Biochemist: The target is biliverdin-producing heme oxygenase from Pseudomonadota: MTERSMHSADNSVASVVRQLLRDETHAEHVRLNQHPLLRGITRSDYSMAMYRLVLVAYHHFYRVVESAIDRSLSSLTISFSYEPRRKLQWIAEDLEKLGIDPQDSHFFTASPLASLPVLNVGQLVGLLYTVEGSSLGGQVISRHLATHHGLTPANGARFFYGYGERIPEFWREFERFMDTTLIDDEAISCATDSAKKTFAMMESILDGCHAQQAN

The starting minibinder is: MSILKEFIKKGKDPSTSDADLVKFYLDNADEILKQLAEKNGISVEELKKKKGDQEILDDIYDYD

Predicted starting complex, target first:
């Protein structure tokens, strides 16, 4: 048994760290969900033009974010497997099915070359918290896309379907990683700050896509 | 305990996994919305115009 597998998942005490991170970033999460391109995504009158822009925004976001995760994982000594969590290809497949090139300037007007410093494990966990939290919200969105718009993983909604039935497995694994990694106040502070910056970057990318819609 | 009260209790309980909360909501959404609409004195249709599922989940910590 390795040392990583011997640090057991804590019970209710371990969930205190997750709850603290959620409480400290709640305002940023709410602000992102209120973005004009996102706030109506579960409604039956949500436009497919907006949906396409959201996918373009997530493609730009995950291109940056997954590159940052790769660099961080190559330089840090941690036990966390990101490979089964990759989302960029799912988004690319959706965009292809919808006939959209995410590099087309008609869909995006700002450079998302945000600096996401992921130099320590706290910053990595904060970035990942935003990524993995969006997968939970994606379950809700996926249900409504199927119900209201006939969008399924087969025809343009693979990204929001995400892990599907494996959501609880992937979320519990990530919660254990957070609990065993964020062991002091400095790590928690770094994670909080990194999560806020990651939310802000997604908002900025959405703003770039929304600017095309303003006309 | 009503389904709405159980939903609120789960949302405020730090030992409840976020994934379990989302699953509970999705499995019980029709009844949660019905009870929430009743609590607010409005129809389910009117409630849905005011709040999407994401806002209901985001606001869970604010419910009484």
């Amino acid at each position: 048994m390795t040392e990583r597998s011997m640090h057991s998942a804590d019970n209710s005490v371990a969930s205190v760290v997750r709850q603290l991170l959620r409480d400290e970033t709640h305002a940023e999460h709410v602000r992102l969900n209120q973005h004009p391109l996102l706030r109506g995504i579960t409604r039956s009158d949500y436009s497919m033009a907006m949906y396409r822009l959201v996918l373009v925004a997530y493609h730009h976001f995950y291109r940056v974010v997954e590159s940052a995760i790769d660099r961080s994982l190559s330089s840090l000594t941690i036990s966390f497997s990101y490979e089964p969590r990759r989302k960029l290809q799912w988004i690319a497949e959706d965009l292809e099915k919808l006939g959209i090139d995410p590099q087309d300037s008609h869909f995006f007007t700002a450079s998302p070359l945000a600096s996401l410093p992921v130099l320590n494990v706290g910053q990595l966990v904060g970035l990942l918290y935003t990524v993995e939290g969006s997968s939970l919200g994606g379950q809700v969105i996926s249900r409504h896309l199927a119900t209201h718009h006939g969008l399924t993983p087969a025809n343009g909604a693979r990204f929001f379907y995400g892990y599907g039935e494996r959501i609880p497995e992937f979320w519990r694994e990530f919660e254990r990683f957070m609990d065993t990694t964020l062991i002091d106040d400095e790590a928690i502070s770094c994670a909080t700050d990194s999560a806020k910056k990651t939310f802000a970057m997604m908002e900025s990318i959405l703003d770039g896509c929304h600017a095309q819609q303003a006309n | 305990m009503s389904i709405l009260k159980e939903f609120i209790k789960k949302g405020k309980d730090p030992s409840t996994s976020d994934a379990d909360l989302v699953k509970f909501y999705l499995d019980n959404a029709d009844e949660i919305l019905k009870q929430l609409a009743e609590k607010n004195g409005i129809s389910v249709e009117e409630l849905k115009k005011k709040k999407g599922d994401q806002e209901i989940l985001d606001d869970i910590y604010d419910y009484d």

Structural biologist: Every structure and binding outcome here comes from a computed prediction, not a measurement.

Biochemist: How does the binder with Val22Lys + Asp58Ala compare with the starting design?

Structural biologist: Its predicted affinity falls short, so the start remains the current lead. Binder Asp58 rests against target Val30 and hydrogen-bonds to Asn33, a bond alanine's side chain cannot make. Binder Lys22 would also bring charge near the target's hydrophobic Leu136 and Val140. Either could hurt, but the variant cannot be placed reliably.

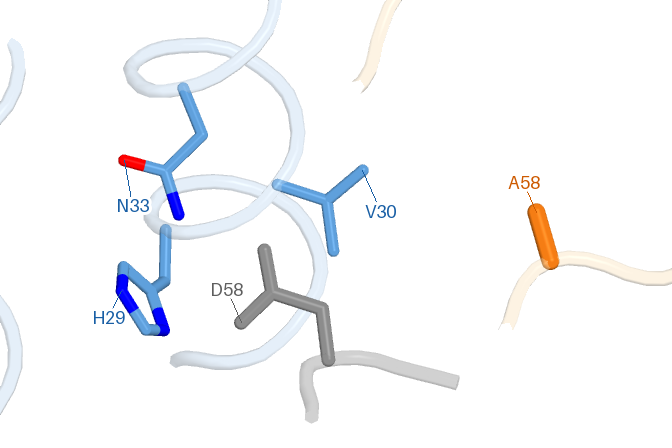
Asp58Ala, overlaid on the earlier pose, with the old side chain gray, the new one orange, and target His29, Val30 and Asn33 blue. In every panel, a dashed line is a polar contact in that particular model; only those that persist from model to model count as bonds in the text.

Biochemist: Would I regret ordering Asp53Pro + Tyr61Pro?

Structural biologist: Probably; predicted binding gets worse. Binder Asp53, in helix 4, hydrogen-bonds to target His144, and the binder's loop residue Tyr61 to target Arg22. Prolines remove those polar side chains and constrain the backbone, but with no dependable pose, I cannot single out either.

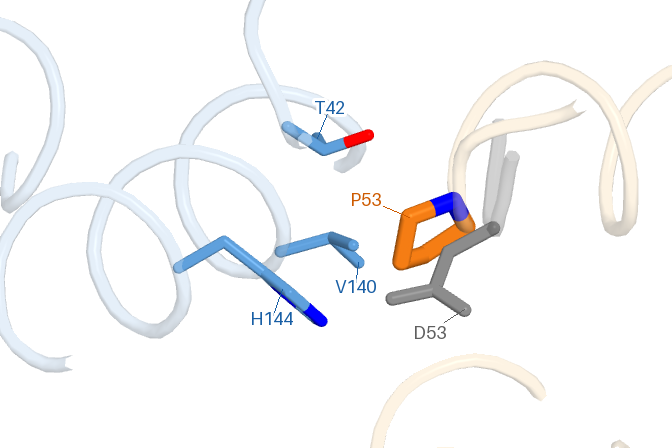
Asp53Pro beside target Thr42, Val140 and His144.

Biochemist: Explain what Ser17Asn + Asp18Phe does.

Structural biologist: It impairs predicted binding. Binder Ser17 only grazes the target, whereas Asp18, in helix 2, forms a salt bridge with target Arg18. Phenylalanine lacks the necessary charge, a plausible cause, although the variant's placement is uncertain.

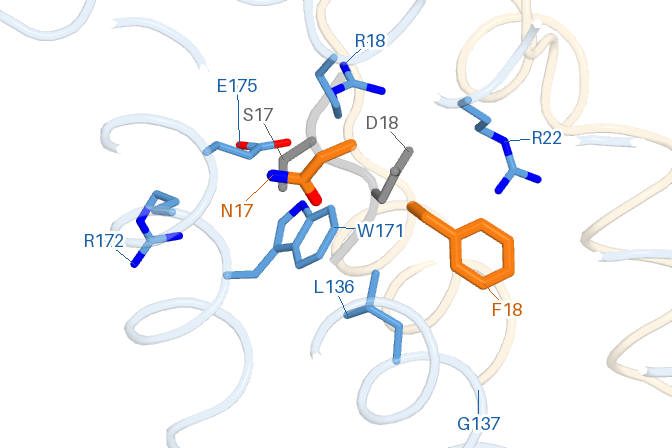
Ser17Asn + Asp18Phe, overlaid on the earlier pose, near target Arg18, Trp171 and Glu175.

Biochemist: Describe the predicted effect of Gln54Leu + Asp62Tyr.

Structural biologist: Improvement. It is large, and both substitutions enter the current lead. In binder helix 4, Gln54 makes only glancing contact, while Leu54 nestles against target Thr42, Val140 and Ile141. Binder Tyr62 replaces an unengaged loop aspartate, lying against target Arg22, His26 and His29 and hydrogen-bonding to His29. Covering hydrophobic surface and adding a ring probably help, though their shares are unknown and other contacts shift too.

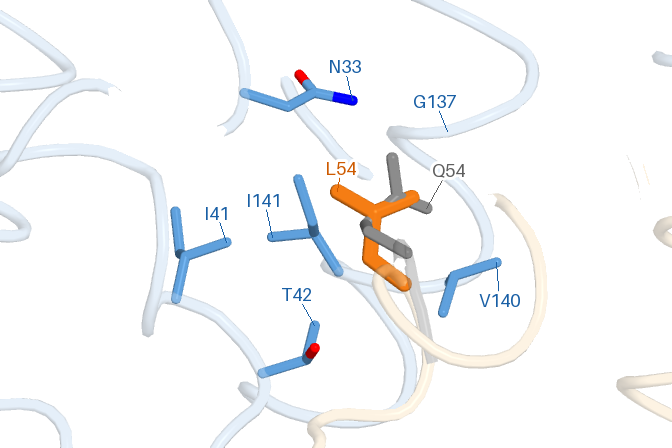
Gln54Leu among target Thr42, Val140 and Ile141.

Biochemist: True or false: with Gly11Ala + Ala29Glu, the binder no longer binds as well as the current lead.

Structural biologist: False; it is predicted to bind far better, and both are kept. In binder helix 2, Ala29 hardly reaches target Arg143. Glu29 forms a salt bridge with it, taking over from binder Asp30, and hydrogen-bonds to target His144. Binder Ala11 merely brushes target Arg22, but may contribute by steadying helix 1.

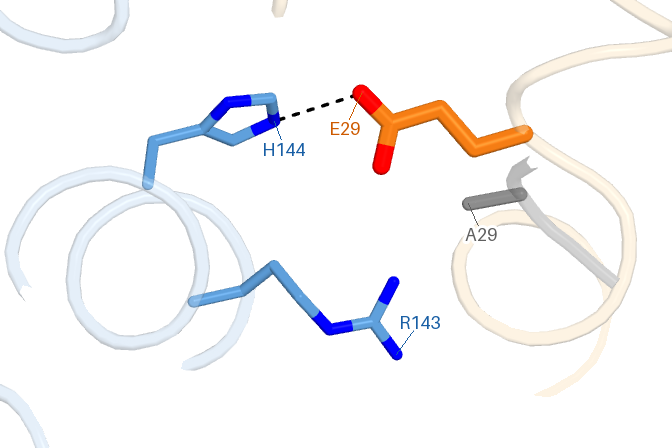
Ala29Glu beside target Arg143 and His144.

Biochemist: Does Leu54His + Asp58Ile weaken or strengthen binding?

Structural biologist: It weakens predicted binding. Binder His54 gains a hydrogen bond to the backbone of target Leu38 but leaves Gly137 and Val140, while binder Ile58 loses the hydrogen bond to target Asn33. A polar ring at a hydrophobic patch and a hydrocarbon beside an amide both look like poorer matches.

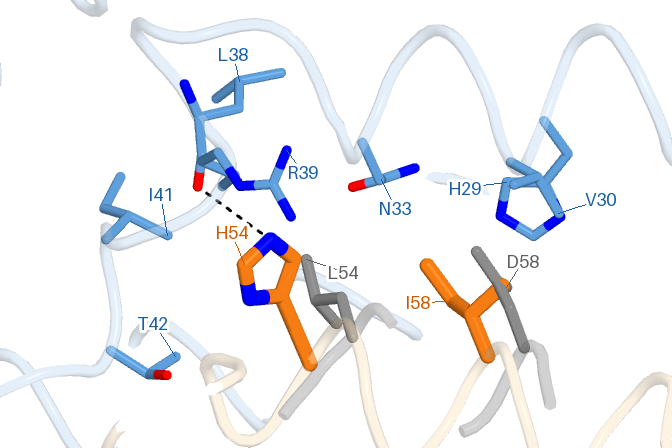
Leu54His + Asp58Ile near target His29, Asn33, Leu38 and Arg39.

Biochemist: How does Asp13Ile + Ala19Met compare with the current lead?

Structural biologist: It falls far short in predicted affinity. Binder loop position 13 makes no lasting contact either way. Binder Ala19 sits against target Trp171, and methionine additionally reaches target Leu136 and Ile167. The added contacts do not explain the decline.

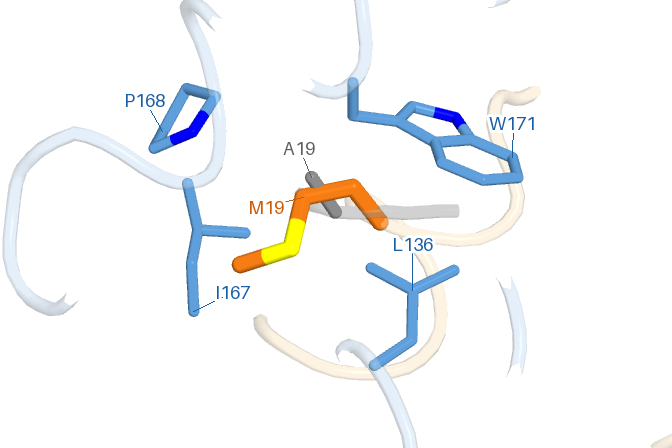
Ala19Met beside target Leu136, Ile167 and Trp171.

Biochemist: Is Lys48Glu + Asp58Glu something I'd regret ordering?

Structural biologist: Not really; predicted binding is about unchanged, and the current lead stays. Binder position 48, in helix 3, bonds to target Arg43 through its backbone, and that survives the charge reversal. Binder Glu58 trades target Val30 and Asn33 for hydrogen bonds to His26 and His29, apparently an even exchange.

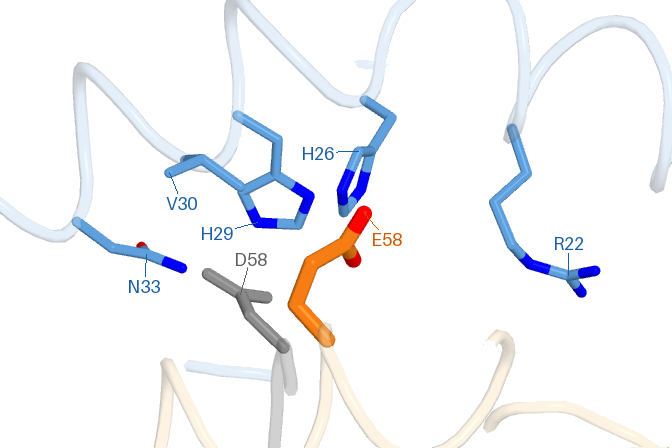
Asp58Glu near target His26, His29, Val30 and Asn33.

Biochemist: Explain what Ala19Met + Glu29Trp does to binding.

Structural biologist: It severely impairs predicted binding, leaving no trustworthy pose. Tryptophan cannot reproduce binder Glu29's salt bridge with target Arg143, and methionine again adds bulk beside target Trp171. Both trials containing Ala19Met fare badly, but neither isolates it.

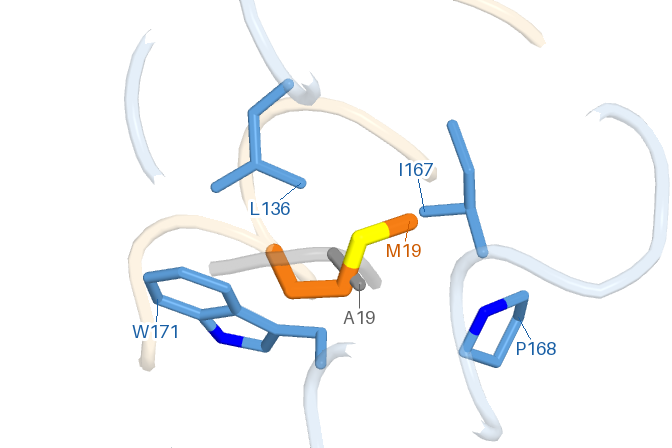
Ala19Met with target Leu136, Ile167, Pro168 and Trp171.

Biochemist: What is predicted for Leu26Tyr + Lys49Trp?

Structural biologist: Decline. It is steep, and the binder's placement becomes uncertain. Binder Leu26, in helix 2, fits against target Gln139, Val140 and Arg143, where tyrosine may be too large. Binder Lys49 bonds through its backbone to target Arg43, so tryptophan there might interfere indirectly.

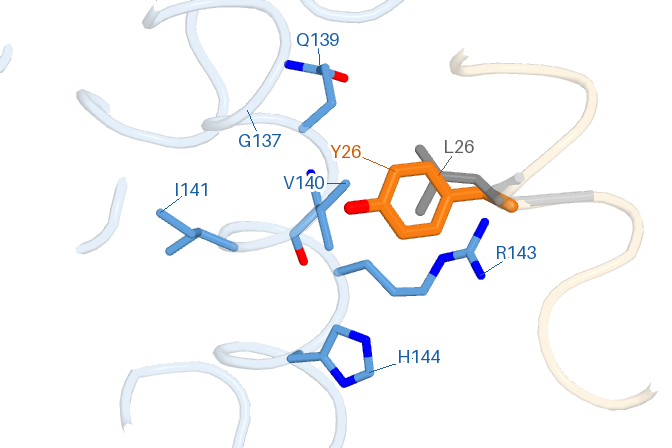
Leu26Tyr, overlaid on the earlier pose, near target Gln139, Val140 and Arg143.

Biochemist: True or false: Lys50Gly + Asp53His binds less well than the current lead.

Structural biologist: True, according to the prediction. Binder His53 stays with target Thr42 but loses aspartate's hydrogen bond to target His144 and its contact with Val140. Binder Gly50 gains a backbone hydrogen bond to target Arg39, yet glycine may loosen helix 3.

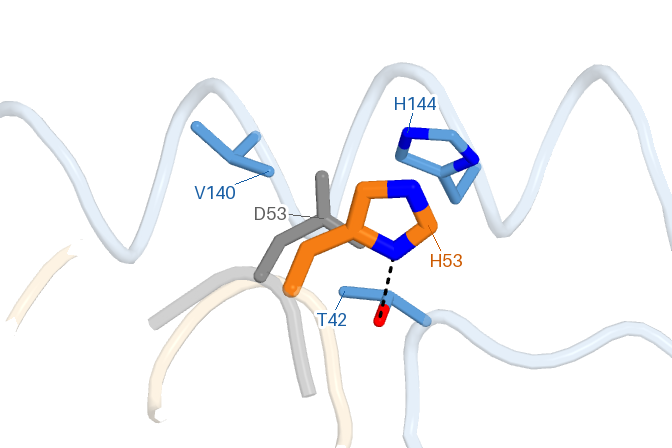
Asp53His beside target Thr42, Val140 and His144.

Biochemist: Does Asp18Glu + Lys51Glu weaken or strengthen binding?

Structural biologist: It greatly weakens predicted binding. Binder Glu18 keeps the salt bridge with target Arg18 and adds a hydrogen bond to Ser134, while binder loop position 51 stays unengaged. Binder Leu54 slips off target Val140, but the contacts offer little else to explain such a drop.

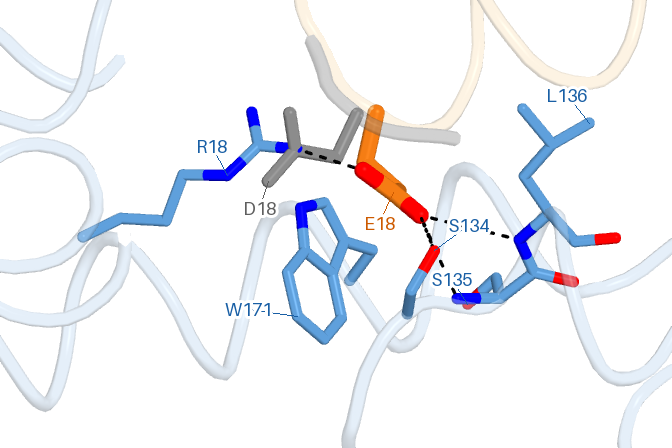
Asp18Glu near target Arg18, Ser134 and Trp171.

Biochemist: How does Ala19Ser + Glu55Asp compare with the current lead?

Structural biologist: It matches it closely in predicted affinity, and neither substitution is kept. Binder Ser19 is still small and still meets target Trp171. In binder helix 4, Asp55 gives up a salt bridge with target Arg39 and hydrogen-bonds to Gln34. New polar contacts elsewhere, including binder Asp20 with target Arg172, may compensate.

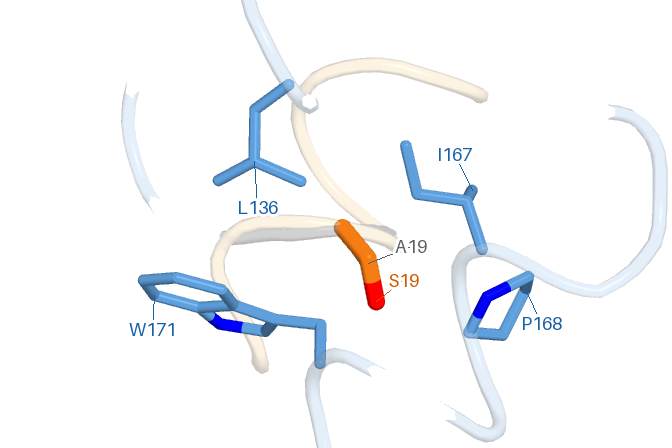
Ala19Ser beside target Leu136, Ile167 and Trp171.

Biochemist: Would I regret ordering Gly52Ser + Asp53Pro?

Structural biologist: No, it improves predicted binding and becomes the current lead. Binder Ser52, like glycine, only skims target Arg39 and Thr42. Binder Pro53 stays against target Thr42 and Val140 while losing the hydrogen bonds to Thr42 and His144. The pair may stiffen the turn into helix 4. Asp53Pro also appears in the unfavorable trial with Tyr61Pro, so its companion or the surrounding sequence probably matters.

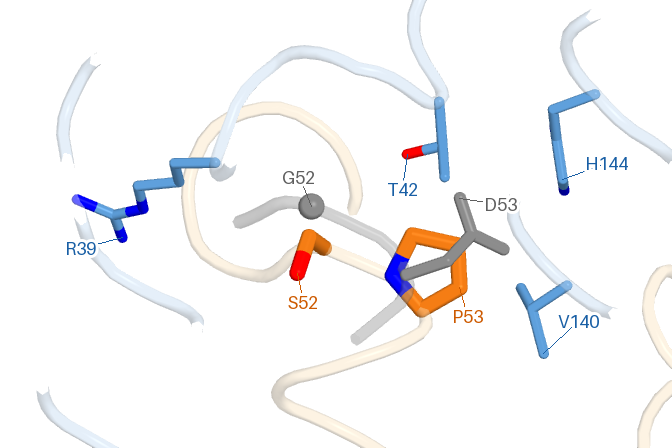
Gly52Ser + Asp53Pro near target Arg39, Thr42, Val140 and His144.

Biochemist: Explain what Asp18Asn + Ala19Ser does.

Structural biologist: It sharply impairs predicted binding. Both binder positions still touch target Trp171, but neutral Asn18 loses the salt bridge, which in the current lead goes to target Arg22. Since Ala19Ser is tolerated in an earlier combination, the missing charge is the likelier cause.

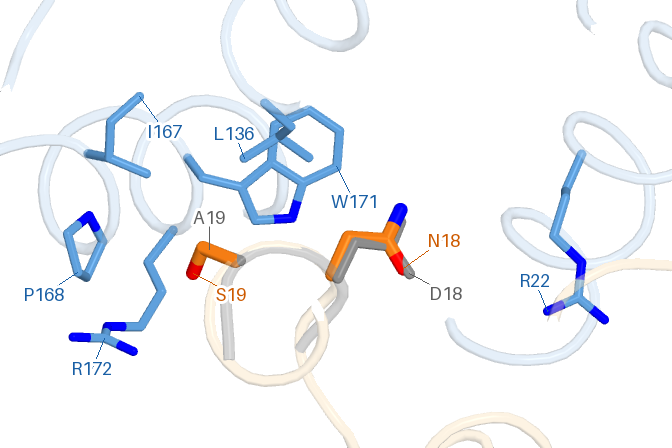
Asp18Asn + Ala19Ser near target Arg22 and Trp171.

Biochemist: Which design is best overall?

Structural biologist: The one carrying Gly11Ala + Ala29Glu + Gly52Ser + Asp53Pro + Gln54Leu + Asp62Tyr. It has a confidently modelled interface and is predicted to bind far better than the start: MSILKEFIKKAKDPSTSDADLVKFYLDNEDEILKQLAEKNGISVEELKKKKSPLEILDDIYYYD

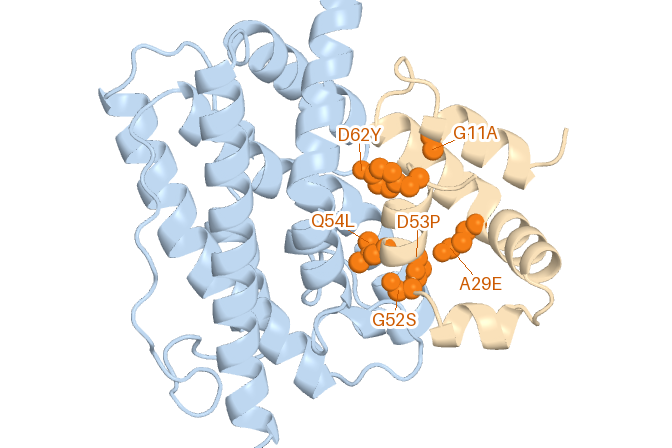
The final complex, with the target pale blue, the binder pale orange and side chains that differ from the start as orange spheres.

Biochemist: What does this target want from a binder?

Structural biologist: The predictions favor compact hydrophobic side chains around target Val140, supplied by binder Leu26, Pro53 and Leu54. They also favor acids facing arginines: binder Asp18 by target Arg18 or Arg22, and binder Glu29 by target Arg143. Binder position 19 suits a small residue against target Trp171, and binder position 58 suits a hydrogen-bonding acid of either length. The aromatic binder residues Tyr61 and Tyr62 extend the interface along target Arg22 and His26.

Because substitutions come in pairs, individual preferences remain inferences. Still, the predictions argue against replacing binder Asp18, even with glutamate, putting bulkier residues at 19, 26 or 29, placing histidine at 53 or 54, or making 58 nonpolar. Extra contacts alone do not guarantee better predicted binding.